# Reshaping a nanobody's interface with a carrier domain

The surface this nanobody covers is built from helices and neighboring loops, with a largely hydrophobic patch of leucine, isoleucine and valine accompanied by polar and acidic side chains. It belongs to a carrier domain-containing protein from Bacillota, and the sequence used here may be a single domain of that protein.

Target sequence: MKELMEILEDLLPGIPLEGRTDLVESGDLDSMTILNLISDISDEFDVEIPVSEVVPENFQSPEAIMALIEKLQ

Starting nanobody: QVQLVESGGGLVQAGDSLRLSCAASGRTDSIIIWGWFRQAPGKERERVASINFFLRTTDYADSVKGRFTISRDNAKRTLYLQMNTLKPEDTAVYYCAALALDISTYWGQGTQVTVSS

A model of the two together, with the target as the first chain:
């Protein structure tokens, strides 16, 4: 989680992450940012995220993103 | 890697219809955004229509709304652009492009569409 939060803070500077469940719905995580996030996650956690998992529901909150990472580990 | 090959361009008259195809091969399961761009002589390349598979949205340039329809046949790994009510200002080289999970944008070779009045 700490490593994930650092990645998110780098990609979304100045955007509060705490308690968010709408990161994609709000537009804060746009399509290019999502691709950069996936690249950073893949490098940090040594996972490959399949395209079937690249859906808005998996990226709406830091907790949802971390759950996806843990499922792929 | 993704390879894209366009087909279906040609010379038509104003008011005609034309359907472009873009066949994809390689890691086509990695495509996140798949769309059509065009470039007229002396102009910048512009987005015509695209499908965003992550956001589940379809976007069109204002100049083509109501006339062009983008669609996908997943089984054939092919993207289509149905162009109705063509105008001379639609004359351009049309490119198929895909943005993939590896953050790379893949482009086809382009297909010429010429609309005479």

Every structure and binding outcome described here is computed rather than measured. Residues are numbered sequentially along each chain, not by an antibody convention.

In the starting model, the binder's CDR2 loop sets Phe54 against target Val24, Ile34, Val54, Val55, Pro56 and Phe59. On either side of it, Asn52 forms a hydrogen bond with target Ser31, and Arg56 forms a salt bridge with target Glu57. Binder Ile32 in CDR1 and Leu99 and Ile103 in CDR3 gather around target Leu35, while Leu101 lies against target Val51 and Val54.

Each mutant is made from the best design so far, called the incumbent, and is compared with it.

## Asp29Val

Should Asp29Val be adopted, the target is predicted to be held far more weakly. Binder Asp29, in CDR1, only grazes target Val51, yet with valine in its place the nanobody has no reliable placement on the target.

So faint a contact does not explain the loss. The aspartate may help shape its own loop, or may simply suit an exposed position better than a hydrophobic side chain does. The starting design remains the incumbent.

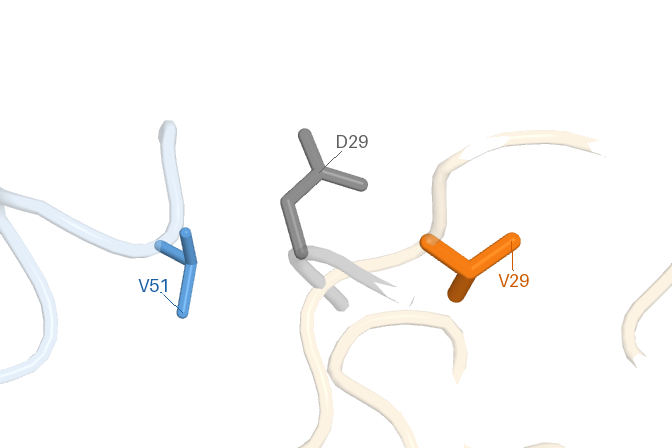
Asp29Val is laid onto the earlier design's pose near target Val51, with the old side chain in gray, the new one in orange and the target in blue. Dashes in these pictures mark polar contacts in a single prediction; the text goes by what most predictions agree on, which may be fewer bonds.

## Leu101Tyr

The expected effect of Leu101Tyr on affinity is detrimental. This CDR3 leucine rests against target Val51 and Val54, whereas the tyrosine mutant cannot be positioned with confidence. Tyrosine brings a longer, rigid ring tipped by a hydroxyl, which plausibly fits poorly against small aliphatic side chains. The replacement is dropped.

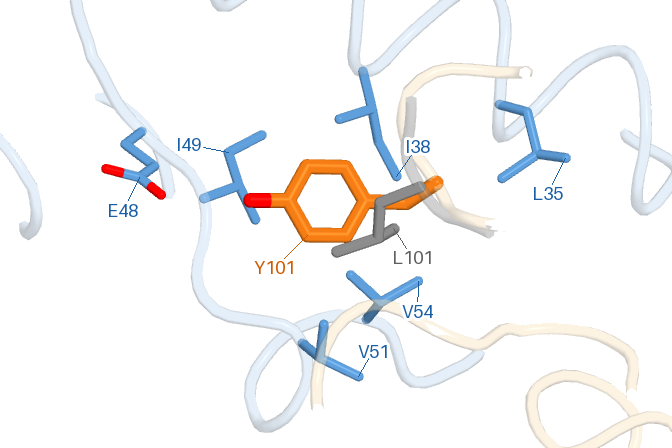
Leu101Tyr is shown with target Leu35, Ile38, Glu48, Ile49, Val51 and Val54.

## Arg56Phe

The Arg56Phe mutant is predicted to be strongly affinity-lowering. In the incumbent, the positive charge of this CDR2 arginine pairs with target Glu57. Phenylalanine cannot form that salt bridge, and no convincing bound arrangement emerges for the mutant. Losing the charge pair is a likely cause, though the bulky ring may add a cost of its own. Arg56 stays.

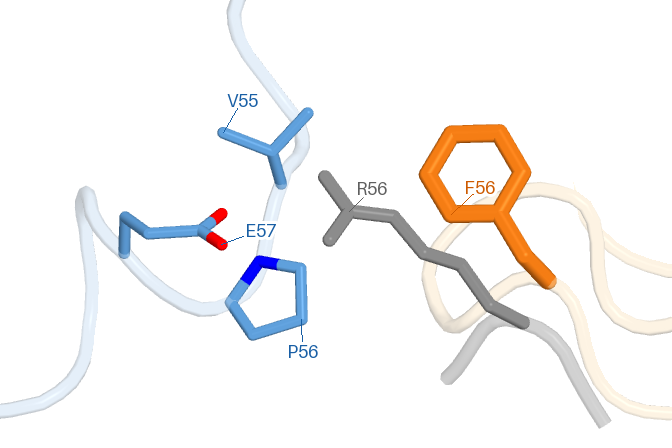
Arg56Phe is laid onto the earlier design's pose beside target Val55, Pro56 and Glu57.

## Leu101Ile

The binder bearing Leu101Ile is predicted to stick to the target better than the incumbent. The new CDR3 side chain keeps the contact with target Val51 but trades target Val54 for Ile38, on a helix.

Leucine and isoleucine are equal in size and differ in where they branch, so the gain probably comes from shape. Together with the tyrosine result, this suggests a site that favors a compact, well-fitted hydrophobic group. The Ile101 mutant becomes the incumbent.

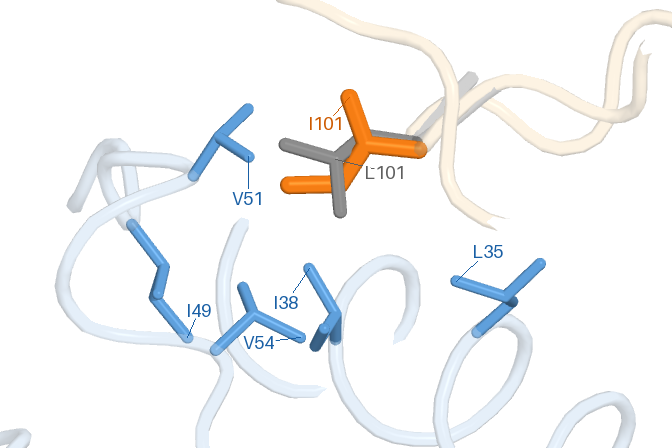
Leu101Ile is shown among target Leu35, Ile38, Ile49, Val51 and Val54.

## Leu55His

The modelled outcome of Leu55His for engagement of the target is a large loss. Binder Leu55, in CDR2, makes only glancing contact with target Val24 and Ser31, and the histidine mutant yields no trustworthy complex.

Those light contacts leave the size of the effect unexplained. One possibility is that a polar ring here disturbs the loop that presents Phe54 and Arg56, its immediate neighbors. Leu55 is kept.

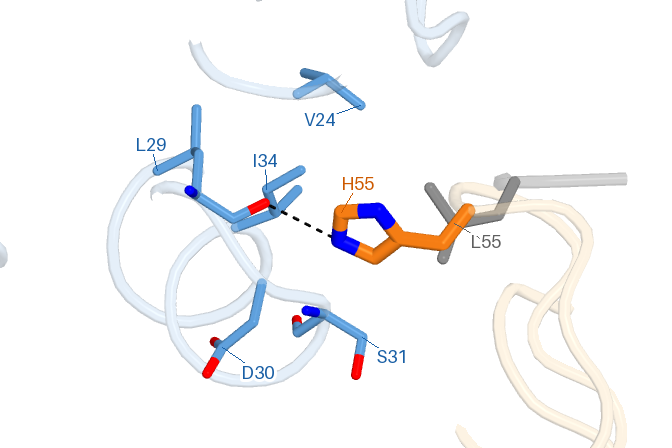
Leu55His appears with target Val24, Leu29, Asp30, Ser31 and Ile34.

## Ile103Arg

With Ile103Arg adopted, the target is expected to be held more tightly. The CDR3 isoleucine lies against target Leu35 and Asn36. Arginine preserves that packing and adds hydrogen bonds to target Asn36 and Ser39, although binder Phe54 loses its contact with target Phe59.

Arginine has a hydrocarbon stem that can stand in for a hydrophobic residue and a tip that donates hydrogen bonds. That combination seems to suit a helix face where nonpolar and polar residues meet. Arg103 joins Ile101 in the incumbent.

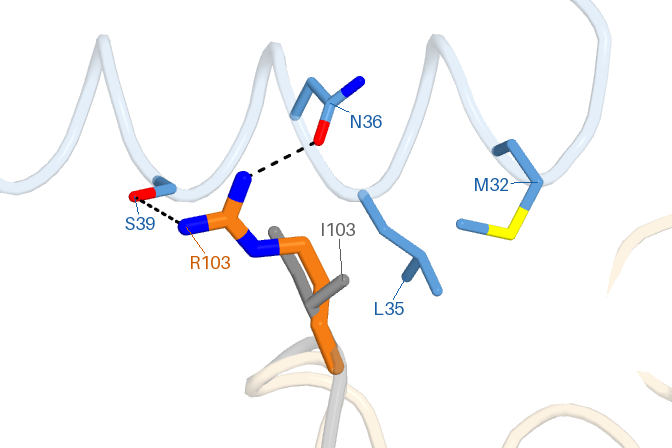
Ile103Arg is shown beside target Met32, Leu35, Asn36 and Ser39.

## Phe54Leu

Little or no effect on affinity is expected from Phe54Leu. In the incumbent, this CDR2 ring touches target Val24, Ile34, Val54, Val55 and Pro56. The smaller leucine reaches only target Ile34 and Val54, while binder Arg103 picks up a contact with target Met32.

Leucine may preserve the most useful part of the packing, or the new contact may offset what is lost. Without a clear gain, the incumbent keeps Phe54.

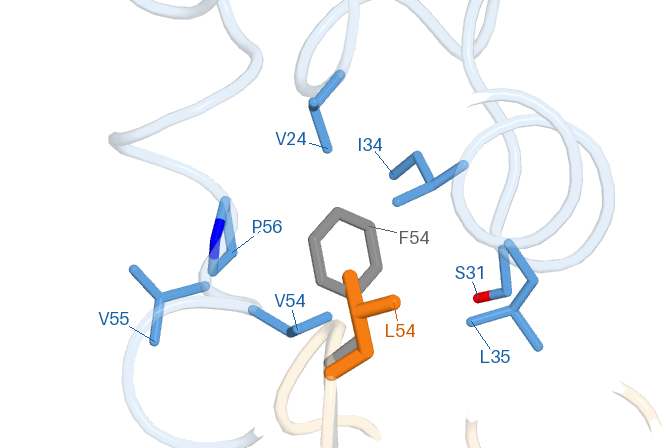
Phe54Leu is shown with target Val24, Ser31, Ile34, Leu35, Val54, Val55 and Pro56.

## Arg56Ile

The predictions class Arg56Ile as affinity-lowering. The salt bridge to target Glu57 disappears, and isoleucine finds no lasting contact to take its place. The penalty is smaller than with phenylalanine, although the incumbent has changed in between. Both hydrophobic replacements point to the value of a long, positively charged side chain at this CDR2 position, and Arg56 is retained.

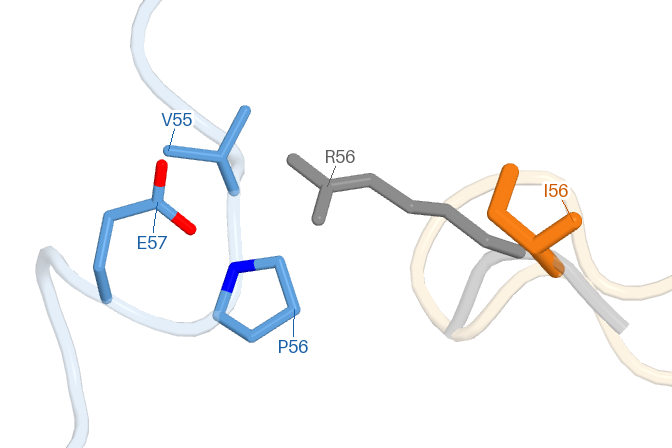
Arg56Ile appears beside target Val55, Pro56 and Glu57.

## Asn52Asp

The binder carrying Asn52Asp is computed to grip the target better than the incumbent. Aspartate keeps the hydrogen bond that this CDR2 asparagine makes to target Ser31. Nearby, binder Phe54 gains packing against target Ser31 and recovers its contact with target Phe59.

The replacement adds a negative charge with almost no change in shape. A carboxylate can be a strong acceptor for a serine hydroxyl, so a firmer bond may be helping to seat the loop. Asp52 is carried forward with Ile101 and Arg103.

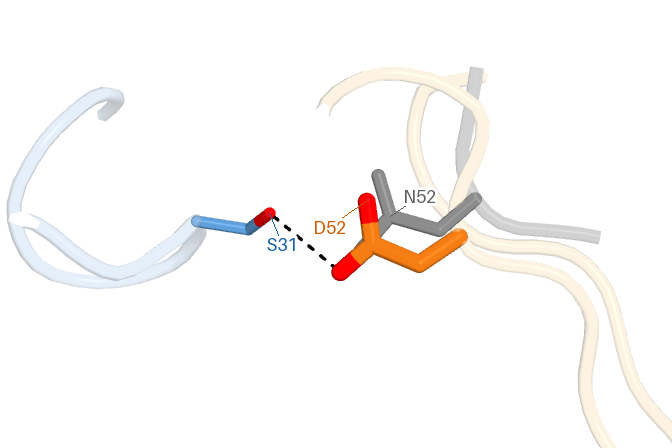
Asn52Asp is shown with target Ser31.

## Ser30Thr

For engagement of the target, the predicted outcome of Ser30Thr is essentially no change. Serine and threonine at this CDR1 position both just brush target Val51. Threonine keeps the hydroxyl and adds a methyl group, which apparently finds little to lean on. The incumbent stands.

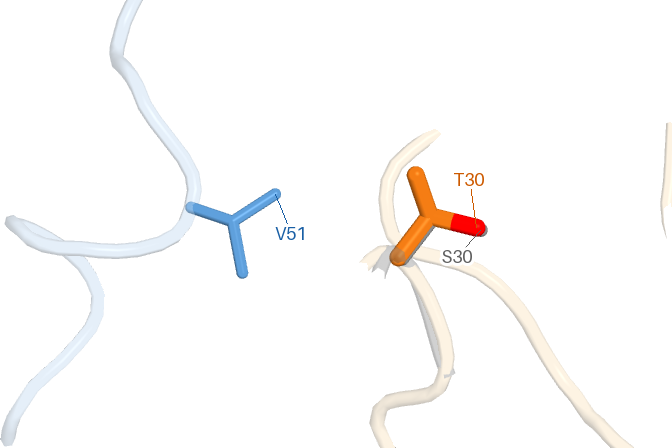
Ser30Thr is shown near target Val51.

## Phe54Trp

Should Phe54Trp be adopted, the modelled hold on the target becomes far weaker. Tryptophan retains all the partners of the CDR2 phenylalanine, adds target Asp30 and forms a hydrogen bond to the backbone of target Leu29. Binder Ile33 also comes against target Ser31, and binder Leu55 against target Asp30.

The added contacts do not account for the result. Since the smaller leucine is tolerated, a reasonable inference is that the indole is too large and strains the fit. Touching more of the target need not mean fitting it better. Phe54 stays.

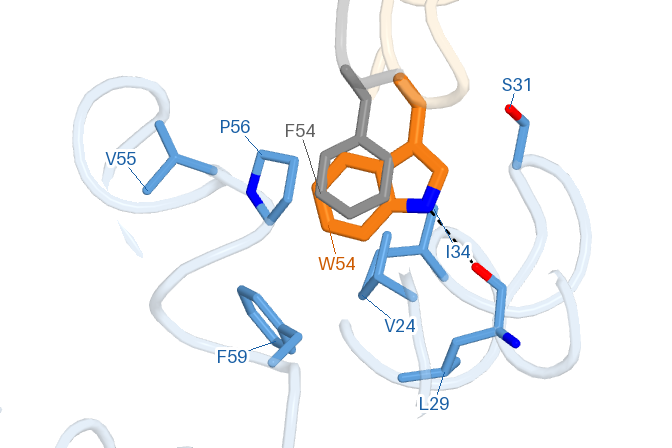
Phe54Trp is shown among target Val24, Leu29, Ser31, Ile34, Val55, Pro56 and Phe59.

## Ala100Val

No appreciable effect on affinity is expected from Ala100Val. Like the alanine it replaces, this CDR3 valine hardly reaches target Leu35, so its extra carbons probably bury little surface. Binder Ile32 regains packing against target Leu35, a starting contact that the incumbent lacks, without evident benefit. Ala100 is kept.

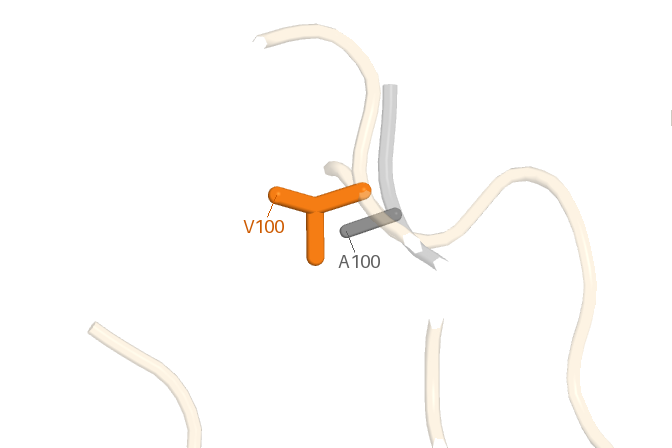
Ala100Val is shown with no target residue close enough to be drawn.

## Ser104Ala

The Ser104Ala mutant is predicted to be roughly affinity-preserving. Neither side chain makes a persistent contact with the target, despite following Arg103 in CDR3. The serine hydroxyl therefore seems dispensable, but removing it offers no advantage, and the incumbent is unchanged.

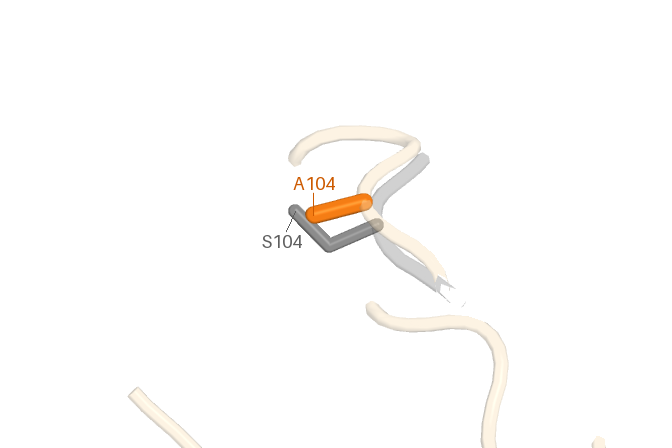
Ser104Ala appears without target residues, none being near enough to draw.

## Ser30Met

The binder bearing Ser30Met is expected to stick about as well as the incumbent. Methionine is much longer and more hydrophobic than serine, yet it too only skims target Val51. As with threonine, the result suggests that this CDR1 position lies at a permissive edge of the interface. Ser30 remains.

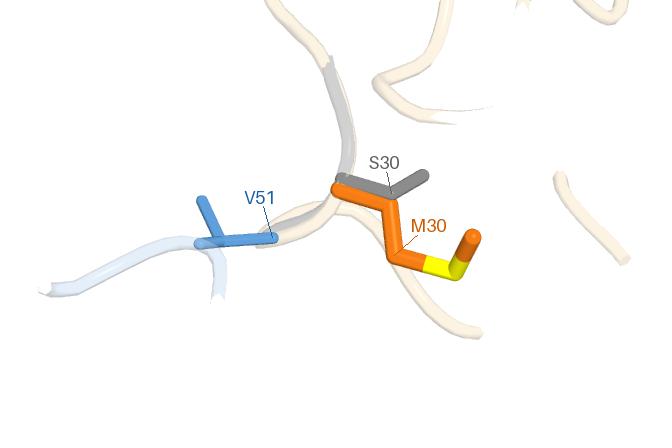
Ser30Met is shown near target Val51.

## Asp52Leu

The computed outcome of Asp52Leu is a large loss of engagement. The leucine side chain cannot reproduce the hydrogen bond from aspartate to target Ser31, and the mutant has no dependable position on the target.

Asparagine, aspartate and leucine are broadly similar in outline, so their differences here probably reflect polarity more than size. The incumbent keeps Asp52.

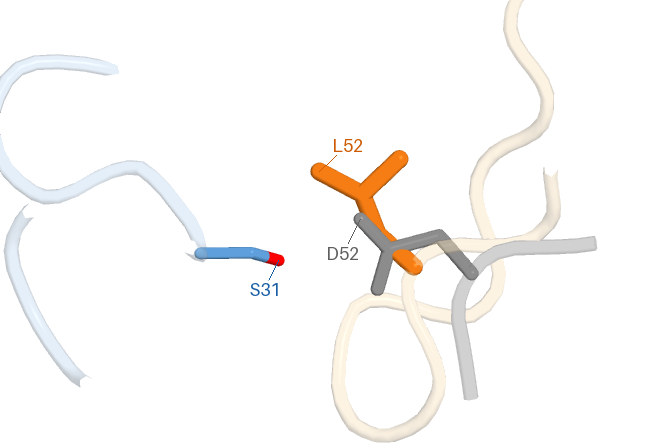
Asp52Leu is shown with target Ser31.

## Arg103Trp

If Arg103Trp is adopted, the target is predicted to be held much more weakly. Tryptophan covers target Leu35 and Asn36 and extends to Met32, but the hydrogen bonds to target Asn36 and Ser39 are gone.

Isoleucine also lacks those bonds and also fares worse than arginine, which supports the idea that they matter. The rigid bulk of tryptophan may impose a further cost. Arg103 is retained.

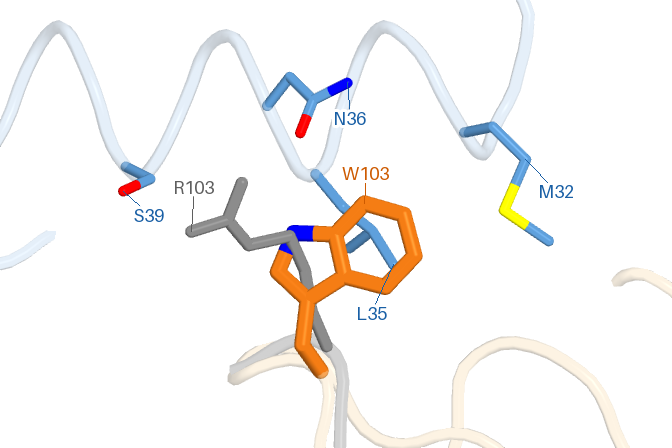
Arg103Trp appears beside target Met32, Leu35, Asn36 and Ser39.

## Leu99Ile

The expected effect of Leu99Ile on affinity is negligible. In the incumbent, this CDR3 leucine nestles against target Met32 and Leu35. Isoleucine meets both only lightly, while binder Ile32 resumes packing against target Leu35 and perhaps compensates. The same exchange that helps at binder position 101 is thus neutral here, and it is not carried forward.

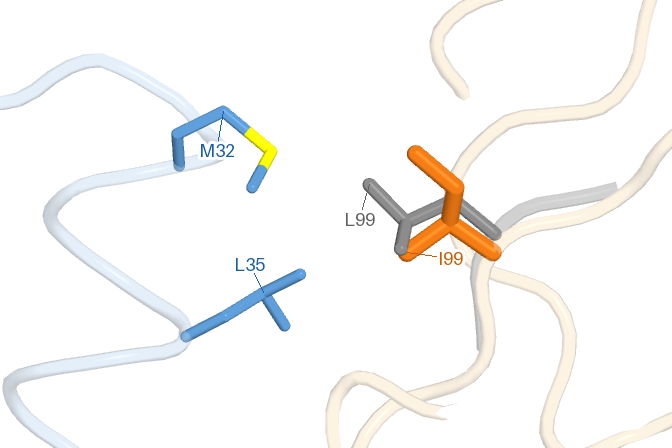
Leu99Ile is shown with target Met32 and Leu35.

## Asn52Asp, Leu101Ile and Ile103Arg together

The best design overall combines Asn52Asp, Leu101Ile and Ile103Arg. It is predicted to bind far better than the starting nanobody, and its interface is modelled with confidence.

Final nanobody: QVQLVESGGGLVQAGDSLRLSCAASGRTDSIIIWGWFRQAPGKERERVASIDFFLRTTDYADSVKGRFTISRDNAKRTLYLQMNTLKPEDTAVYYCAALAIDRSTYWGQGTQVTVSS

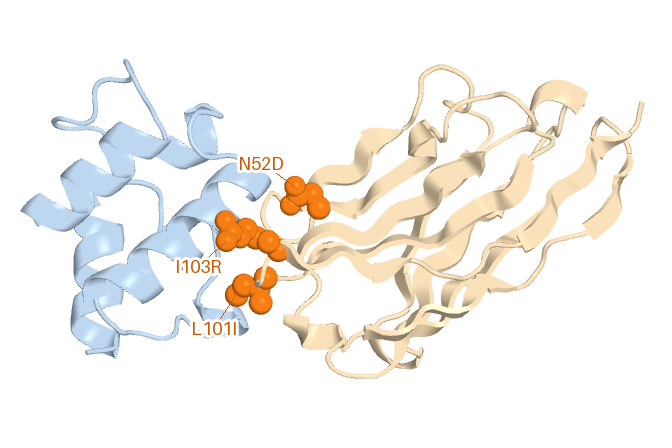
The whole final complex is shown with the target in pale blue, the binder in pale orange and the side chains that differ from the start as orange spheres.

## What this target wants from a binder

The predictions favor an interface carried by CDR2 and CDR3. In CDR2, they favor a hydrophobic group of moderate size at position 54, phenylalanine or leucine, facing the patch around target Ile34 and Val54. Polar partners flank it: a hydrogen-bonding residue at 52 for target Ser31, with aspartate preferred to asparagine, and arginine at 56 for target Glu57.

In CDR3, they favor isoleucine at 101 against target Ile38 and Val51, and either leucine or isoleucine at 99 near target Met32 and Leu35. Of the residues tried at 103, arginine does best, covering target Leu35 while hydrogen bonding to target Asn36 and Ser39. Binder positions 30, 100 and 104 tolerate the replacements tried but gain nothing clear from them.

The predictions argue against larger aromatic side chains at binder positions 54, 101 and 103, and against hydrophobic replacements for the polar partners at 52 and 56. They also disfavor Asp29Val and Leu55His, so a binder residue that makes little contact with the target should not be assumed free to change.